Shaping a nanobody against CutA

The starting design is a 116-residue nanobody set against a helix and adjoining loop of CutA, a cyanobacterial divalent-cation tolerance protein. All structures and binding effects here are computed, not measured.

Target sequence: MTNFGVVYVTASSQAEAEMIADALVRDGLAACVSLFPIQSVYIWQQEICRESEWQLLVKTRQEQYPAIEAKVKILHSYTTPEIIFLPIVTGCPTYLEWMHTQTASSQP

Starting nanobody: QVQLVESGGGLVQPGGRLRLSCAASGFSFDFKVVQWYRQSPGTERELVAAISLEDGVADYGDSVKGRFTISRDNAKTTVYLEMNSLKPEDTATYYCSAKDDYDRYWGRGTQVTVSS

The two are predicted to dock like this:
């Protein structure tokens, strides 16, 4: 069991996804954010919606999750954005060490 | 009915400054987040700045960081965007948006034009 994980965030556009990703990496809240286009199907206001969206995979430590949620909420165009944490059970040790280094606060 | 009204736009020379205001009328200010967006014709709407009305934490788009400041008044009825060191590429219609837990509202926009 590691203290690392991936935060799933869905954005409405590539521009929004990139802006959120940049902010999270710049603030040291994420080691890496992977971005890719997705198709989403859901019910909103009693209608079936099909939308082109962007998925963010935010690679980080569990202790950063509250700050990531707060940052995403102020930047996101959605009122109720997808923000969920999936824990990493295990991973390559050198990669996990890199994730720690990239998300350690107060490092110059 | 909630209405957001932007004001303070106009024509300004490069290097100048403007202050935009966003005021809510109608129902209460249960809003949690206020955002400023901008859009030029033929482009996608771009987030410029955002502020949490709960704790005052703010963030900015890369193209305006260090030049623009979002703030709120003490009564939390008006949100401001102070724009300094304006550039021609800041020319756009600026929209205020406010969110509560369930709904999101938009203003009609105010035009900012930066040209010599």
């Amino acid at each position: 069991m590691t203290n690392f994980g991936v935060v799933y965030v869905t954005a409405s556009s590539q521009a929004e996804a990139e802006m959120i990703a940049d902010a999270l990496v710049r603030d040291g809240l994420a080691a890496c954010v992977s971005l890719f286009p997705i198709q989403s199907v859901y019910i909103w206001q009693q209608e079936i919606c099909r939308e082109s969206e962007w998925q963010l995979l935010v690679k980080t430590r569990q202790e950063q999750y509250p700050a990531i949620e707060a940052k995403v909420k102020i930047l996101h165009s959605y009122t109720t954005p997808e923000i969920i944490f999936l824990p990493i059970v295990t991973g390559c040790p050198t990669y996990l060490e890199w994730m720690h280094t990239q998300t350690a606060s107060s490092q110059p | 009915q909630v209405q957001l009204v932007e004001s303070g736009g106009g024509l300004v020379q490069p290097g100048g400054r403007l202050r935009l205001s966003c005021a809510a009328s109608g129902f209460s200010f249960d809003f949690k987040v206020v955002q400023w967006y901008r859009q030029s014709p033929g482009t996608e709407r771009e987030l410029v700045a955002a502020i949490s009305l709960e704790d005052g934490v703010a963030d900015y788009g890369d193209s305006v960081k260090g030049r623009f400041t979002i703030s709120r008044d003490n009564a939390k009825t008006t949100v401001y965007l102070e724009m300094n060191s304006l550039k021609p590429e800041d020319t756009a219609t600026y929209y205020c948006s406010a969110k509560d837990d369930y709904d999101r509202y938009w203003g009609r926009g105010t035009q900012v034009t930066v040209s010599s």

Numbering runs sequentially along each chain, not by an antibody scheme. The nanobody's Val33 and Ala50 rest on the target's helical Ile74, and its Leu47 on target Met19 and Leu75. Its Gln35, Lys99 and Arg104 hydrogen-bond to the target backbone between Lys73 and Tyr78, while its Asp59 and Asp62 form salt bridges with target Lys71 and Arg26. Each round mutates the current lead, the best nanobody so far, and is judged against it.

Q: Hypothetically, would lysine 99 to leucine, aspartate 100 to tyrosine and arginine 104 to alanine together make predicted binding worse or better?

A: Far worse. No reliable complex emerges. In the CDR3 loop, Lys99 bonds to the backbone of target Lys73, His76 and Tyr78, Arg104 bonds to target Ser77, and Asp100 grazes target Thr79. Leucine and alanine side chains cannot hydrogen-bond, a plausible cause, though no mutation is isolated.

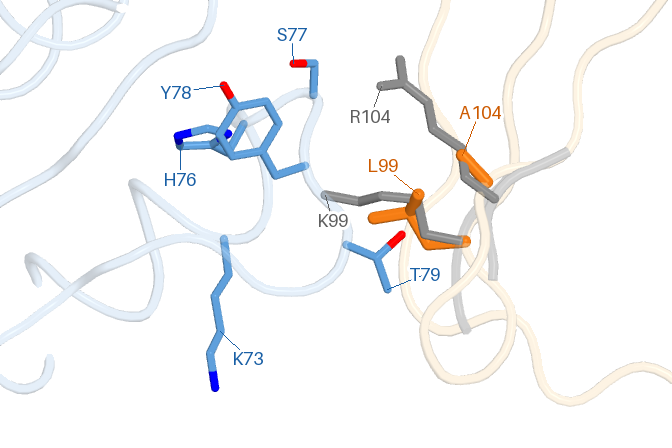
Lysine 99 to leucine and arginine 104 to alanine, overlaid on the earlier pose near target Lys73 and His76 to Thr79, with old side chains gray, new ones orange and target residues blue. Each close-up shows one of several predicted models, with close polar atoms joined by dashes; a bond that most other predictions lack is treated as absent in the text.

Q: After the valine 33 to methionine mutation, does predicted binding go down?

A: Yes, sharply, and the pose becomes uncertain. Val33 in CDR1 lies against target Ile74, perhaps with too little room for a longer side chain.

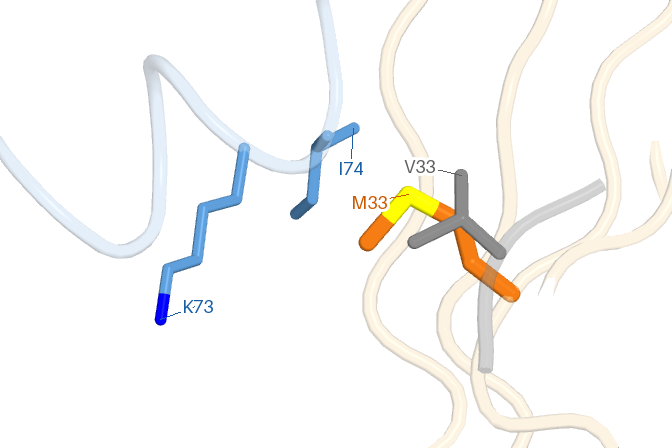
Valine 33 to methionine, beside target Lys73 and Ile74.

Q: Does arginine 104 to asparagine make a better or a worse predicted binder?

A: Neither; it stays comparable, and the lead keeps arginine. Asparagine stops packing on target Ser77 but retains the bond to its backbone, and its own backbone bonds to target Thr79. Positive charge seems dispensable here.

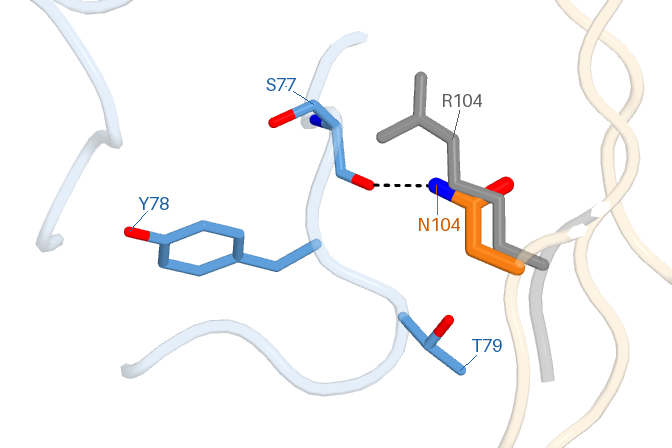
Arginine 104 to asparagine, beside target Ser77, Tyr78 and Thr79.

Q: Would serine 52 to lysine, aspartate 59 to glutamate and aspartate 103 to tyrosine leave modelled binding worse or better?

A: Much worse, with no dependable placement. Ser52 in CDR2 and Asp103 in CDR3 only brush target Ile74 and Thr79, while Asp59 in CDR2 pairs with target Lys71. All three side chains grow, so crowding is possible, but their effects cannot be separated.

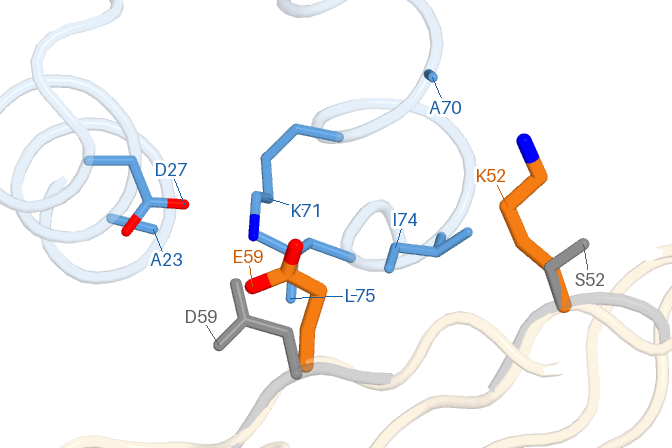
Aspartate 59 to glutamate and serine 52 to lysine, overlaid on the earlier pose near target Asp27, Lys71, Ile74 and Leu75.

Q: After aspartate 103 to proline, is binding expected to fall?

A: Yes, steeply. The model cannot place this variant with confidence. Asp103 hardly meets target Thr79, so proline's rigid ring more likely distorts CDR3 than removes an important contact.

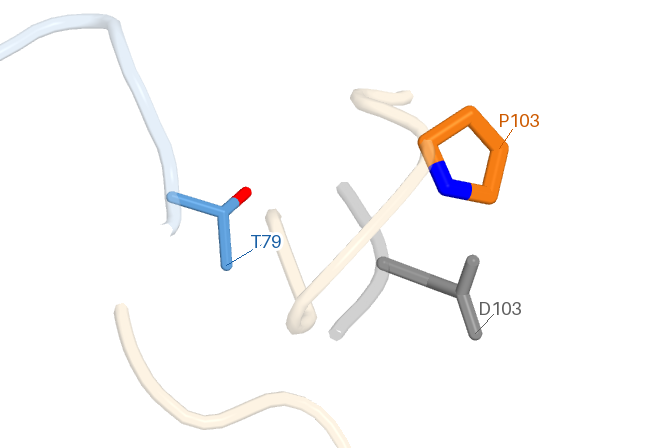
Aspartate 103 to proline, beside target Thr79.

Q: Does aspartate 103 to glutamine give a better or a worse predicted binder?

A: A better binder, which becomes the current lead. Glutamine skims target Thr79 just as aspartate does, so contacts do not explain the gain. Shedding a charge without constraining the backbone may help.

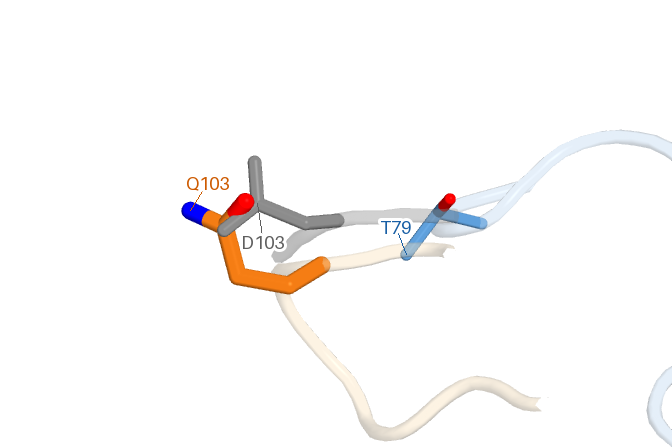
Aspartate 103 to glutamine, beside target Thr79.

Q: Would aspartate 101 to phenylalanine worsen or improve computed binding?

A: It worsens greatly, leaving no trustworthy pose. Asp101 in CDR3 bonds through its backbone to target Thr80. Phenylalanine could do that too, so the ring's bulk or the lost charge may be responsible.

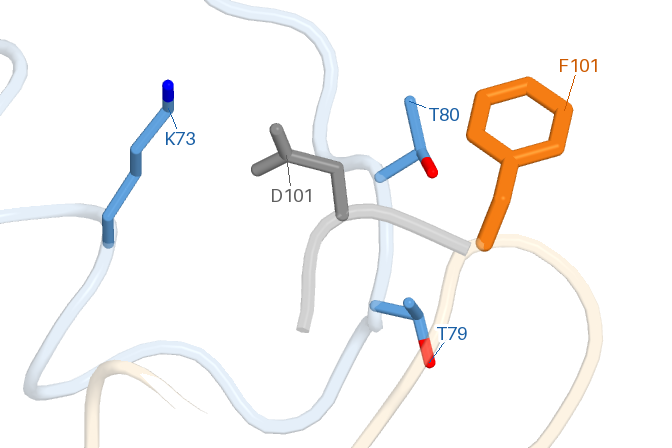
Aspartate 101 to phenylalanine, overlaid on the earlier pose near target Lys73, Thr79 and Thr80.

Q: After serine 52 to arginine, aspartate 101 to glycine and arginine 104 to lysine, does predicted binding drop?

A: Yes, a long way, and the docking is unresolved. Arginine adds bulk near target Ile74, glycine may loosen the loop that meets target Thr80, and lysine shortens the reach toward target Ser77. The round cannot assign blame among them.

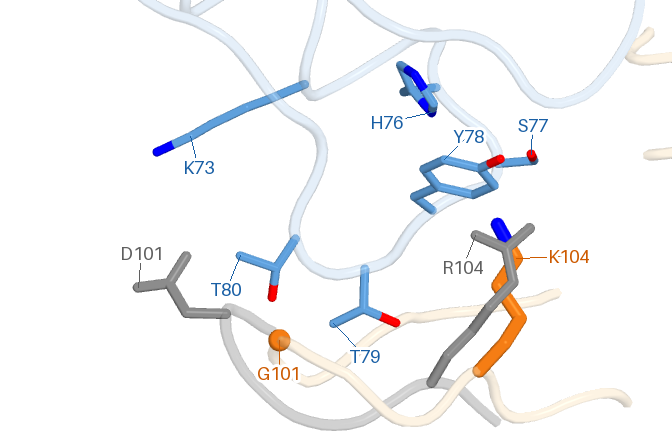
Arginine 104 to lysine and aspartate 101 to glycine, overlaid on the earlier pose near target Lys73 and His76 to Thr80.

Q: Is the nanobody predicted to be a better or a worse binder with valine 57 to methionine?

A: A better one, and the mutation is carried forward. Val57 in CDR2 scarcely reaches target Ile74, whereas methionine packs against target Ala70 and Ile74. Its long, flexible side chain probably covers nonpolar helix surface that valine leaves exposed.

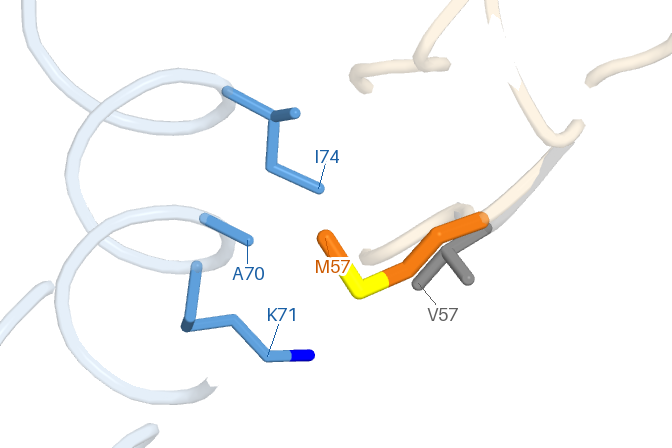
Valine 57 to methionine, beside target Ala70, Lys71 and Ile74.

Q: Hypothetically, would alanine 50 to serine make modelled binding worse or better?

A: Far worse, and no convincing complex forms. Ala50 in CDR2 sits on target Ile74, where serine would likely bury a hydroxyl without a hydrogen-bond partner.

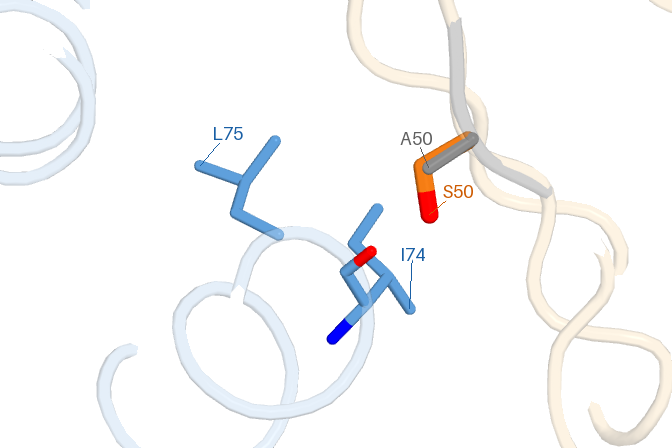
Alanine 50 to serine, overlaid on the earlier pose near target Ile74 and Leu75.

Q: After aspartate 100 to asparagine, does computed binding go down?

A: No, it goes up, and asparagine joins the lead. Both residues only graze target Thr79, leaving the gain unexplained by contacts. Their shapes are similar, so removing the charge is the likeliest reason.

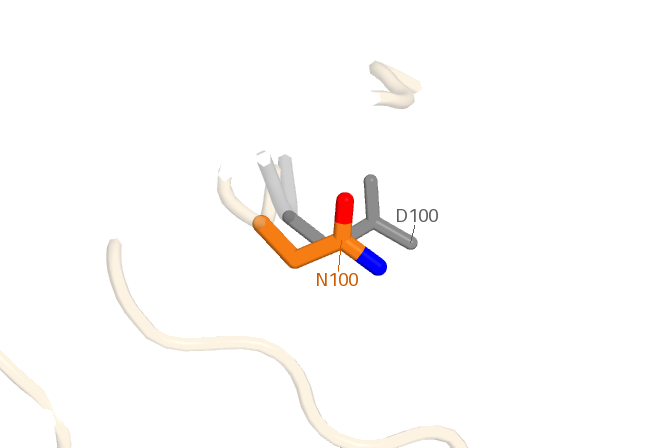
Aspartate 100 to asparagine, with no target residue near enough to draw.

Q: Do valine 34 to alanine, aspartate 55 to threonine and arginine 104 to lysine yield a better or a worse predicted binder?

A: A better binder, and all three are kept. Positions 34 in CDR1 and 55 in CDR2 have no stable target contact before or after. Lysine retains the backbone bond to target Ser77 but gives up arginine's packing there and its bond to target His76, present in the preceding lead. That lead's salt bridge from Asp101 to target Lys73 also disappears. The contacts do not account for the improvement, and no single mutation can be credited.

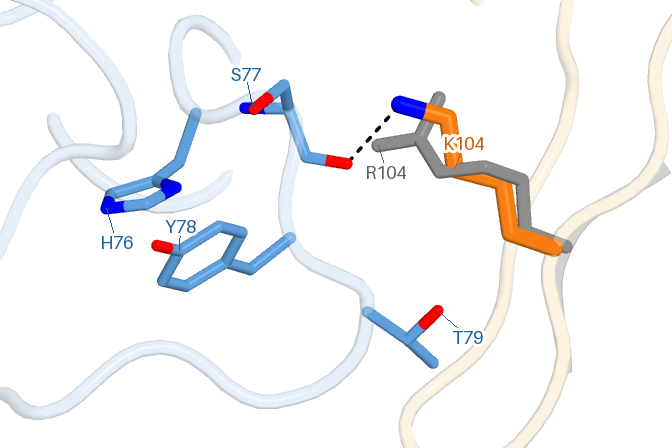
Arginine 104 to lysine, beside target His76, Ser77, Tyr78 and Thr79.

Q: Would methionine 57 to isoleucine, aspartate 59 to phenylalanine and aspartate 101 to tyrosine make predicted binding worse or better?

A: Much worse. Isoleucine loses methionine's packing, which in the lead spans target Ala70, Lys71 and Ile74. Phenylalanine lies on target Met19 and Leu75 but forfeits the salt bridge to target Lys71, while tyrosine keeps the backbone bond to target Thr80. Either loss could contribute.

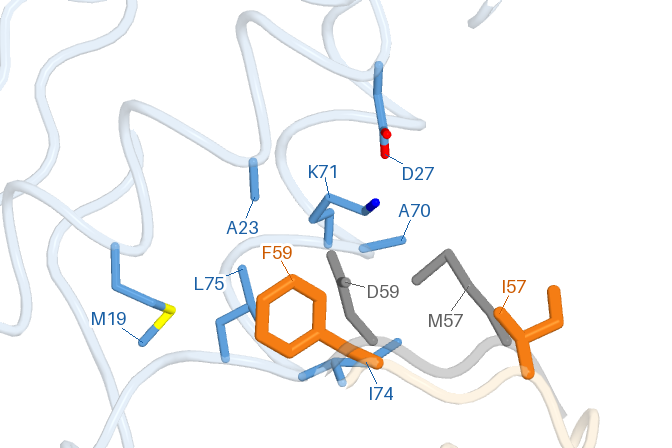
Aspartate 59 to phenylalanine and methionine 57 to isoleucine, beside target Met19, Ala70, Lys71, Ile74 and Leu75.

Q: After aspartate 59 to valine, is binding predicted to decline?

A: Yes, heavily. Valine still touches target Leu75 and removes a like charge near target Asp27, but the bridge to target Lys71 goes, and Met57 leaves target Ala70. New contacts, Ser52 with target Ile74 and Asp101 with target Lys73, apparently cannot compensate.

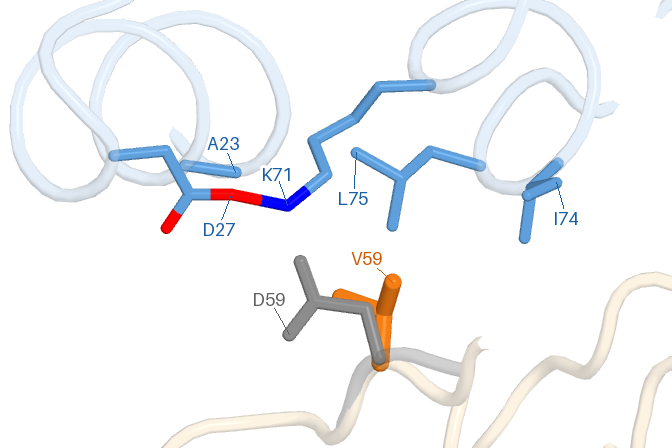
Aspartate 59 to valine, beside target Asp27, Lys71, Ile74 and Leu75.

Q: Does glutamine 35 to glutamate make a better or a worse modelled binder?

A: A far worse binder, without a credible pose. Gln35 in CDR1 bonds to the backbone of target Ile74 and His76, where the helix ends. Charged glutamate cannot donate hydrogen bonds and is probably repelled by the backbone oxygens there.

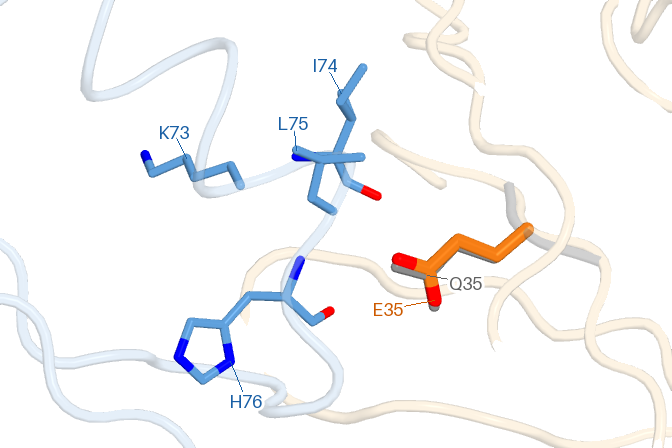
Glutamine 35 to glutamate, overlaid on the earlier pose near target Lys73, Ile74, Leu75 and His76.

Q: Would aspartate 59 to glutamine weaken or strengthen predicted binding?

A: It weakens it greatly. Glutamine keeps contact with target Leu75 but cannot form the salt bridge to target Lys71. Ser52 settles onto target Ile74, while Met57 loses its packing along the helix, suggesting that Asp59 helps position its neighbour.

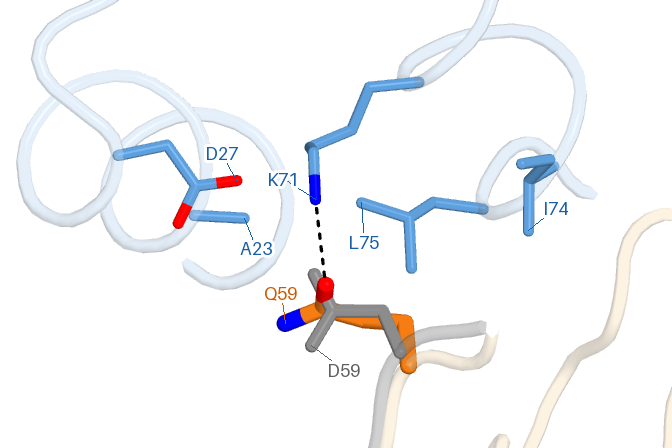
Aspartate 59 to glutamine, beside target Asp27, Lys71, Ile74 and Leu75.

Q: After aspartate 59 to leucine, does modelled binding go down?

A: Yes, though less than with valine or glutamine. The salt bridge goes, and Met57 leaves target Ala70 and Lys71. As with valine, Ser52 gains target Ile74 and Asp101 pairs with target Lys73. Leucine itself packs on target Lys71, Ile74 and Leu75, which may soften the loss.

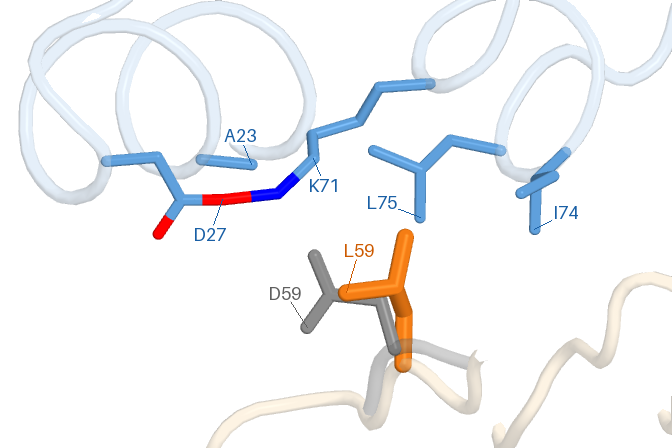
Aspartate 59 to leucine, beside target Asp27, Lys71, Ile74 and Leu75.

Q: Is aspartate 59 to asparagine expected to give a better or a worse binder?

A: A much worse binder. Asparagine hydrogen-bonds to target Lys71 and packs on it and on target Leu75, while Ser52 gains target Ile74. Since the shape hardly changes, the negative charge itself appears to matter, despite target Asp27 nearby.

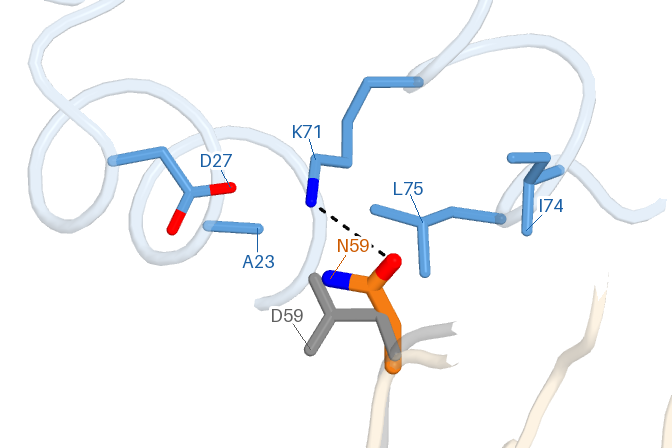
Aspartate 59 to asparagine, beside target Asp27, Lys71, Ile74 and Leu75.

The best design overall comes from round 12. It carries Ala34, Thr55, Met57, Asn100, Gln103 and Lys104, has a confidently modelled interface, and is predicted to bind far better than the start.

Final nanobody: QVQLVESGGGLVQPGGRLRLSCAASGFSFDFKVAQWYRQSPGTERELVAAISLETGMADYGDSVKGRFTISRDNAKTTVYLEMNSLKPEDTATYYCSAKNDYQKYWGRGTQVTVSS

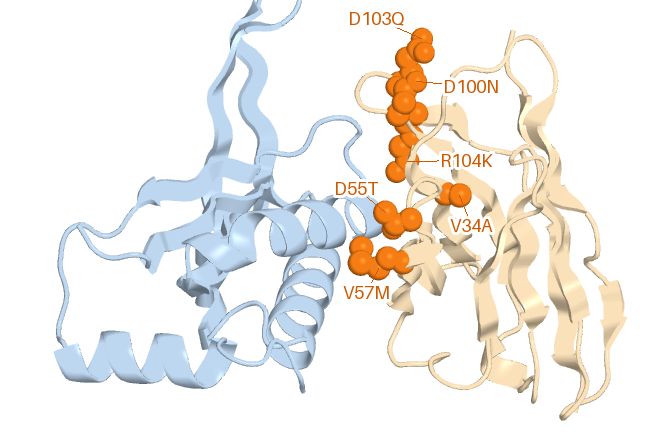
The whole final complex, with the target pale blue, the nanobody pale orange and side chains that differ from the start as orange spheres.

Against CutA, the predictions favor a close nonpolar fit around target Ile74, with small Val33 and Ala50 and a longer Met57. They favor hydrogen-bond donors facing the target's helix end and loop: Gln35, Lys99 (never mutated alone) and lysine, arginine or asparagine at 104. Asp59 is preferred opposite target Lys71, and Asp101 beside target Thr80, while neutral amides do better than aspartate at 100 and 103. The framework's Leu47 packing and Asp62 salt bridge persist but are untested.

The predictions count against methionine at 33, a hydroxyl at 50, a negative charge at 35, a neutral residue at 59, an aromatic ring at 101 and proline at 103.